Reshaping an antibody interface against KhpA

The starting design is an antibody Fv modelled against the RNA-binding protein KhpA from Verrucomicrobiae, where it sits across a helix and a neighbouring strand. Every structure and outcome here is a computer prediction, with nothing measured at the bench.

Target sequence: MQEFLEYVVVQLIKHPEGASVLHDQNGEKHLYRIRLHPDDAGRVIGRNGKTIGAIRSLAIASAQFHNIRVDVELEETEAS

Starting design: VH: QVQLQESGPGLVKPSETLSLTCSVSGASLSGYSWIWIRQPAGKGLEWIGRFYDGSSPKYNPSLRSRVTMSVDTSKNQFSLKLTSVTAADTAVYYCARGKREPIGIIPFAYWGQGTLVTVSS VL: DIQMTQSPATLSASVGDRVSITCRASQSIHNYLAWYQQKPGKAPKLLIYKANKLESGVPSRFSGSGSGSEFTLTISSLQPDDFAIYYCQQHFDYPLTFGQGTKVEIK

Predicted complex (target, then binder):
Amino acid sequence: MQEFLEYVVVQLIKHPEGASVLHDQNGEKHLYRIRLHPDDAGRVIGRNGKTIGAIRSLAIASAQFHNIRVDVELEETEAS
Amino acid sequence: QVQLQESGPGLVKPSETLSLTCSVSGASLSGYSWIWIRQPAGKGLEWIGRFYDGSSPKYNPSLRSRVTMSVDTSKNQFSLKLTSVTAADTAVYYCARGKREPIGIIPFAYWGQGTLVTVSS
Amino acid sequence: DIQMTQSPATLSASVGDRVSITCRASQSIHNYLAWYQQKPGKAPKLLIYKANKLESGVPSRFSGSGSGSEFTLTISSLQPDDFAIYYCQQHFDYPLTFGQGTKVEIK
């Protein structure tokens, strides 16, 4: 899942060196947080959140096939 | 095949500027992270900074006031300057290239052989 | 800054032994942990990245495990070529930081 999300994200961003997919697991629940360069957040969110929504839907569908609970969210951007 | 080679003076006087160059063959500088690391004799590794084309350099905060990295694309080289050196800056200096991964802060897959810089009167 | 602490500082073992080195981060680094091997007079060599991914050309007796703040490098059957100092490094956040090293000595 992490590698899959990495390949999807790289297609949308201009600063791959400032991005990563963070994975946290609590039992059967998997949280993937996407860390981005501040200039790339809009590209991943998309108009009305449609791009991040599509990414999340694909991840959830894939995880249900394997009986795994996942969520995908953007990590909060630090001011600096 | 990618090769990295450090070059520069092996001896630098206190208070002067340490200058090193990393020559890169077998790859373009674009699309990779380029790194300086140092290791004092018998001690651990310290990250100095990272260059990625199109982005501002990242420096270790402990050295940020004294360090500058630069690139010369026509010579396929990247360089390190460390000002106001003391004996504490004596170390083996390595240049390195990051792994080829689609995103992220990348571990160092290719290293130069290292060059010893001694700070002494 | 994320501090990386390795244990043990020195490990003595025989050829064929299974050995493990532990690395602990001062905060969660998820799976962004690399392992390097350094032999005397040589530059470090990348062995493992993202906690458990084996770098190309590295023997399969090397493996990594762990996530969050505690990680392990395992050599399943120690060989004479494995005498070296091993470093962990977090590649999660700047400044990038290394553990202090573990020296593996062959009895």

Residues are numbered sequentially along each chain, not by an antibody scheme. In CDR-H3, heavy-chain I103 lies against target E6, V10, P16, A19 and S20, while heavy-chain G104 forms backbone-to-backbone hydrogen bonds with target P16 and A19. CDR-H2 meets target E17. The light chain covers the target strand around L22 and reaches the helix at Q2, E3 and E6. Each variant is compared with the reference, the best design so far, and carries one or more swaps.

1. Q: What does heavy-chain P102F+I105V do in CDR-H3? A: Computed binding goes down sharply. Heavy-chain P102 rests on target Y7 and V10, and heavy-chain I105 only grazes target E17 and A19. The variant has no reliable placement. Trading a rigid proline for a bulky ring may disturb the loop, but the two swaps cannot be judged separately.

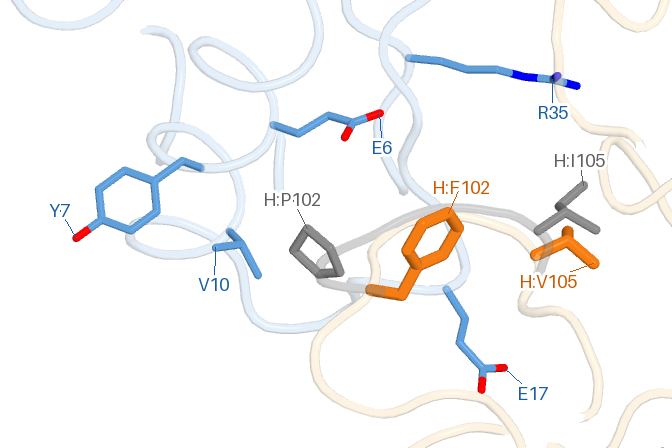
Heavy-chain P102F+I105V near target Y7, V10 and E17, with old side chains gray, new ones orange and target residues blue. Each close-up shows one of several predicted models, with close polar atoms joined by dashes; some don't hold up in repeat predictions, and the text doesn't count them.

2. Q: How does heavy-chain R50L fare in CDR-H2? A: It comes out behind in the prediction. The arginine makes only marginal contact with target E17, yet with leucine the complex becomes uncertain. A positive charge near that glutamate may matter more than so light a touch suggests.

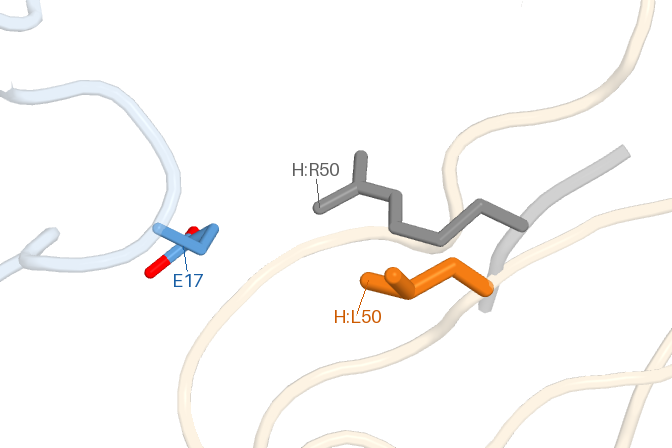
Heavy-chain R50L beside target E17.

3. Q: What happens with heavy-chain G104M? A: The swap is expected to reduce affinity. Glycine brings the CDR-H3 backbone against the backbone of target P16 and A19, whereas methionine yields no dependable pose. A side chain probably crowds this close approach or disfavours the turn it requires.

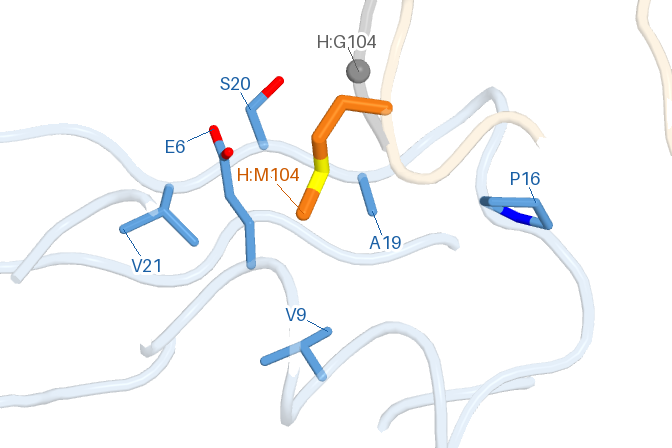
Heavy-chain G104M among target P16, A19, S20 and V21.

4. Q: What comes of heavy-chain Y52R + light-chain D93R? A: The pair is inferior by the score. The CDR-H2 tyrosine leans on target E17, and the CDR-L3 aspartate just brushes target R35. The variant's contacts cannot be read with confidence. Losing the ring could hurt, as could placing one arginine beside another.

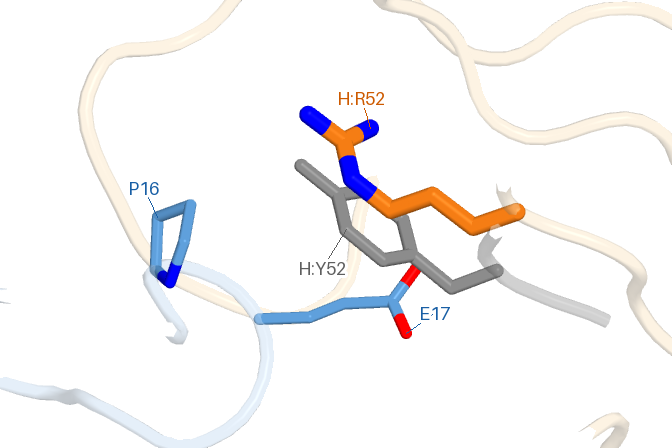
Heavy-chain Y52R beside target P16 and E17.

5. Q: How does heavy-chain I105Y + light-chain N31Y compare? A: It is predicted to be very harmful. The isoleucine sits at the fringe of target E17 and A19, while the CDR-L1 asparagine hydrogen-bonds to target Q2. With both tyrosines, no convincing complex emerges. Either ring might be too large for its place.

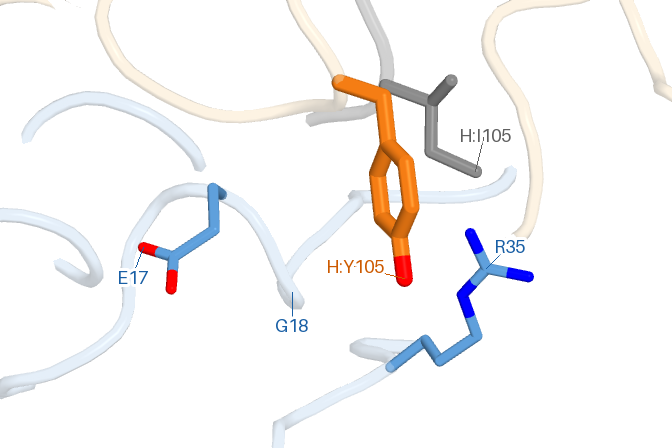
Heavy-chain I105Y near target E17, G18 and R35.

6. Q: What is the effect of light-chain F92Y in CDR-L3? A: Computed binding is essentially unchanged, and the reference stays. Either ring lies against target L22 and R35, and the backbone hydrogen bond to R35 persists. The added hydroxyl finds no new partner, which may explain the tie.

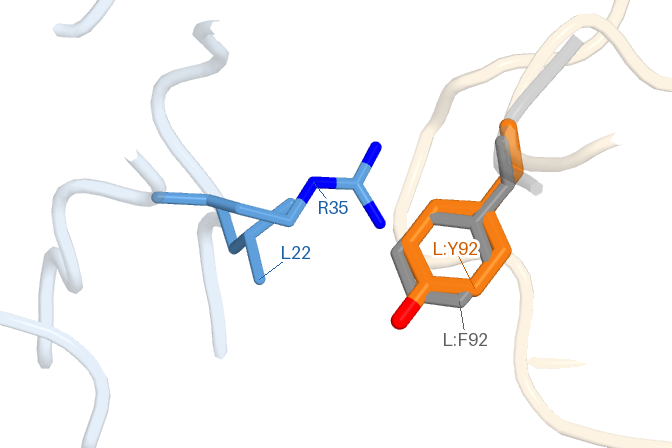
Light-chain F92Y beside target L22 and R35.

7. Q: What does light-chain Y32R+K50L do? A: Computed binding goes down. The CDR-L1 tyrosine hydrogen-bonds to target Q2 and the backbone of V21, and also covers S20 and L22. The CDR-L2 lysine forms a salt bridge with target E6, which leucine cannot do. The variant's position is unresolved, and either loss could be responsible.

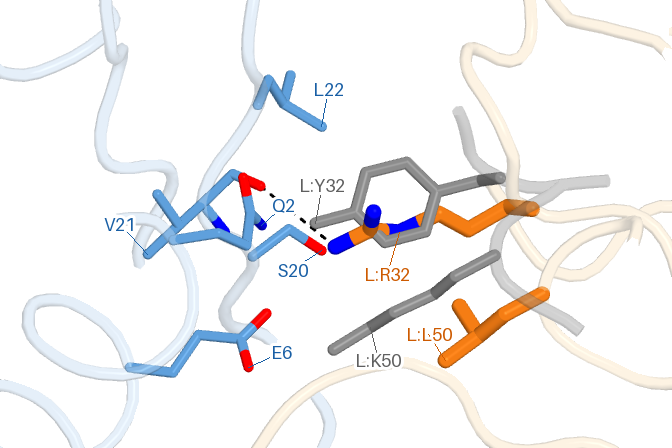
Light-chain Y32R+K50L near target Q2, E6, V21 and L22.

8. Q: How does heavy-chain Y52K fare? A: It is predicted to be harmful. The tyrosine lies against target E17, and lysine gives no trustworthy pose, although its charge complements that glutamate. Together with variant 4, this suggests that a broad ring suits the position better than a flexible positive side chain.

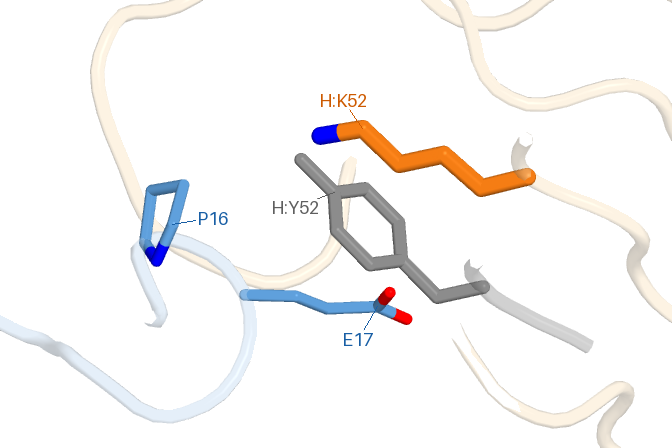
Heavy-chain Y52K beside target P16 and E17.

9. Q: What follows from heavy-chain S55E + light-chain H30Y? A: The pair comes out ahead in the prediction and becomes the reference. In CDR-H2, heavy-chain position 55 moves its hydrogen bond from target E17 to H15. In CDR-L1, light-chain position 30 stays against target L22 but hydrogen-bonds to R33 instead of D24.

Target E17 also changes partners: it loses contact with heavy-chain Y52 but gains a hydrogen bond from heavy-chain S33, along with packing and a salt bridge from heavy-chain R50. That charge pairing may contribute, though neither swap can take the credit alone.

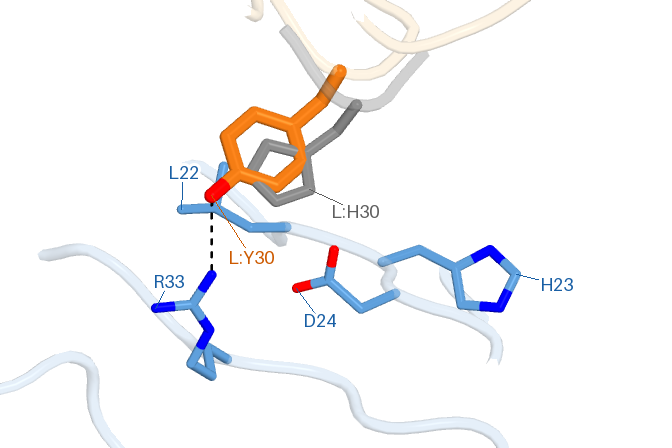
Light-chain H30Y near target L22, D24 and R33.

10. Q: What about heavy-chain P107A + light-chain F92V? A: This variant is superior by the score, and both swaps are carried forward. Heavy-chain position 107, in CDR-H3, has no steady contact with the target before or after. The light-chain valine gives up the ring's packing on target R35 but keeps the backbone hydrogen bond. Heavy-chain Y52 returns to target E17 as heavy-chain S33 lets go. The ring appears dispensable here, but the contacts do not clearly explain the gain.

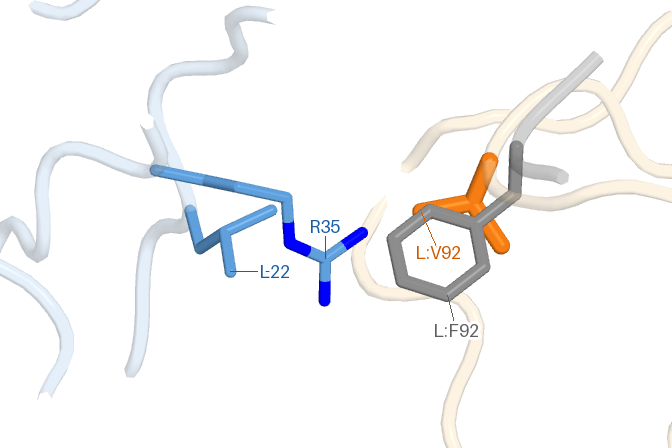
Light-chain F92V beside target L22 and R35.

11. Q: What happens with light-chain Y30N+V92W? A: The pair is expected to reduce affinity greatly. In the reference, the tyrosine now lies across target L22 and D24, and the valine's backbone bonds to target R35. The variant cannot be placed reliably. Asparagine may cover too little of the strand, or tryptophan may exceed the room that accommodated phenylalanine and tyrosine.

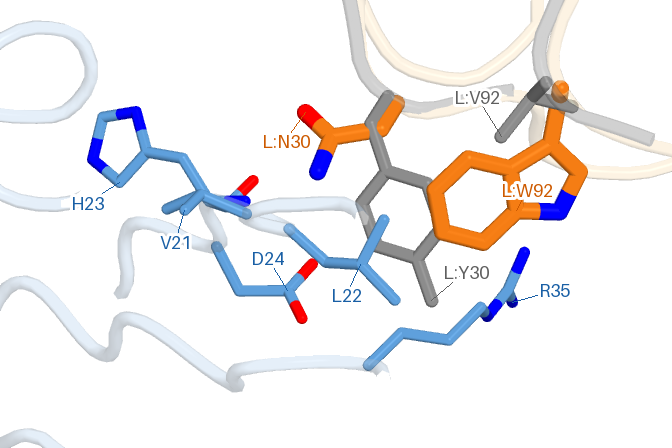
Light-chain Y30N+V92W laid onto the reference pose, near target L22, D24 and R35.

12. Q: How does heavy-chain I106P compare? A: It is predicted to be helpful and joins the reference. Neither residue touches the target consistently, so direct contacts do not account for the result. Proline restricts the backbone and may hold CDR-H3 in a shape that presents heavy-chain I103 and G104 well.

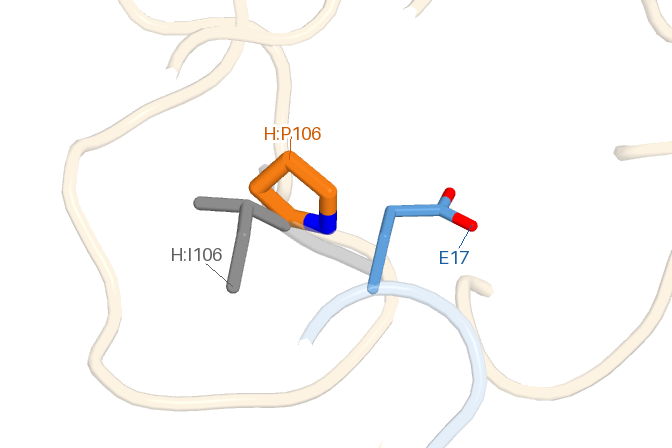
Heavy-chain I106P, with target E17.

13. Q: What does heavy-chain S33V+I105L do? A: The pair is predicted to be harmless but no real help, so it is not kept. Both positions, in CDR-H1 and CDR-H3, only skim target E17 before and after. Heavy-chain P102 gains contact with target Y7, while heavy-chain E55 loses its packing on target H15. These peripheral positions seem to tolerate modest changes.

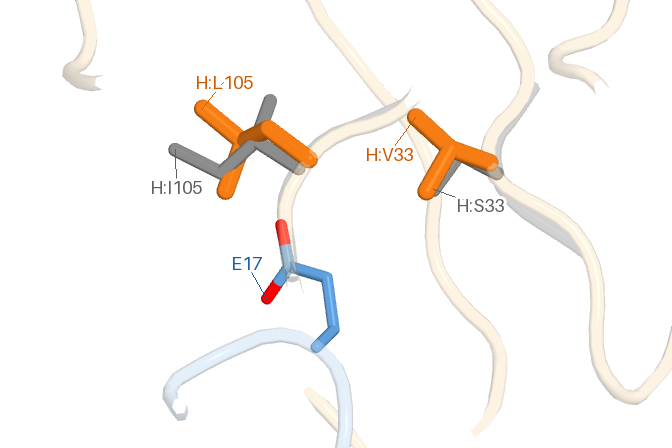
Heavy-chain S33V+I105L near target E17.

14. Q: What is the effect of heavy-chain R50H? A: The variant is inferior by the score. The salt bridge to target E17 becomes a hydrogen bond, and light-chain Y94 loses its own hydrogen bond to that glutamate. New contacts from heavy-chain S33, Y52 and P102, to target E17, P16 and Y7 respectively, do not make up the difference. Histidine is shorter and mostly neutral, so this result, like the leucine one, suggests a need for arginine's charge and reach.

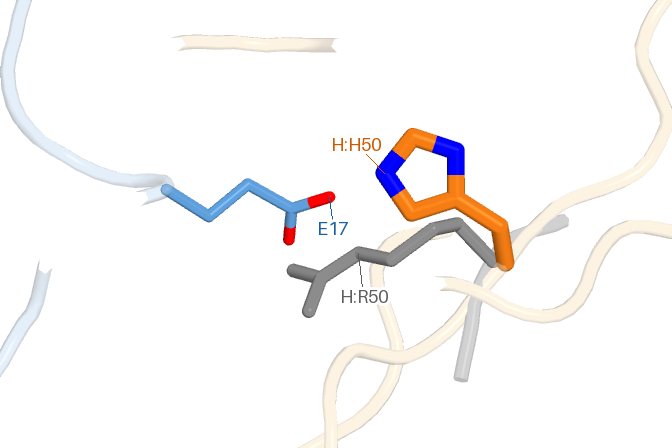
Heavy-chain R50H beside target E17.

15. Q: How does heavy-chain P102N+G104V fare? A: It comes out far behind in the prediction. The proline rests on target V10 and the glycine bonds to the backbone of target P16 and A19, but the variant has no settled pose. Branched valine probably fits poorly in the glycine's place, and polar asparagine may be a poor partner for target V10.

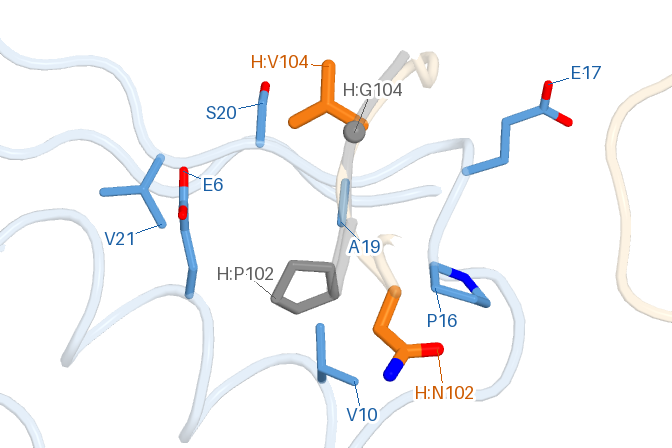
Heavy-chain P102N+G104V near target V10, P16 and A19.

16. Q: What comes of heavy-chain Y52G+G104K? A: Computed binding goes down steeply. The swaps remove the ring that leans on target E17 and add a long side chain where the loop meets target P16 and A19. No credible placement results. Both positions also fare poorly when changed alone, so both swaps may contribute.

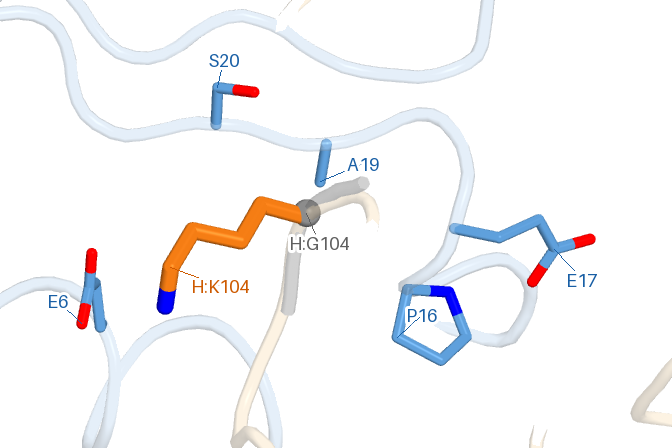
Heavy-chain G104K near target P16, E17 and A19.

The best design overall is variant 12, which carries heavy-chain S55E+I106P+P107A and light-chain H30Y+F92V. It is far superior to the start by the score, and its interface is predicted with confidence.

Final design: VH: QVQLQESGPGLVKPSETLSLTCSVSGASLSGYSWIWIRQPAGKGLEWIGRFYDGESPKYNPSLRSRVTMSVDTSKNQFSLKLTSVTAADTAVYYCARGKREPIGIPAFAYWGQGTLVTVSS VL: DIQMTQSPATLSASVGDRVSITCRASQSIYNYLAWYQQKPGKAPKLLIYKANKLESGVPSRFSGSGSGSEFTLTISSLQPDDFAIYYCQQHVDYPLTFGQGTKVEIK

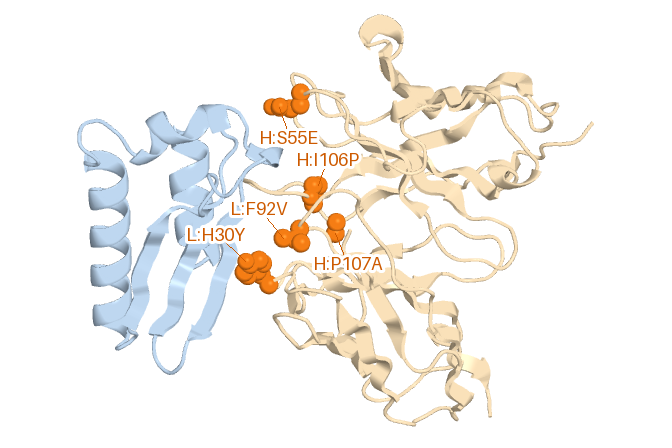
The whole final complex, with the target pale blue, the binder pale orange and side chains that differ from the start as orange spheres.

What does this target want from a binder? The predictions favor a close CDR-H3 fit, with hydrophobic heavy-chain I103 against the patch around target V10, P16 and A19, heavy-chain P102 on V10, and glycine at heavy-chain 104 for backbone pairing. Proline at heavy-chain 106 helps, perhaps through loop shape. Around target E17, they favor the positive charge of heavy-chain R50 and the ring of heavy-chain Y52, supported by a hydrogen bond from light-chain Y94. Heavy-chain E55 meets target H15 nearby.

In the best model, light-chain Y30 covers target L22 and D24, light-chain N31 and Y32 hydrogen-bond to target Q2, and light-chain K50 and K53 pair with target E6 and E3. Target R35 takes a salt bridge from light-chain D93 and a backbone hydrogen bond from light-chain 92, where valine suffices. Most of these light-chain positions are changed only in pairs or not at all, so their individual needs are less certain.

The predictions argue most clearly against adding a side chain at heavy-chain 104, removing the charge at heavy-chain 50 or replacing the ring at heavy-chain 52. On the weaker evidence of paired swaps, they also discourage losing heavy-chain P102 or light-chain Y32 and K50, reversing the charge of light-chain D93, and putting tryptophan at light-chain 92.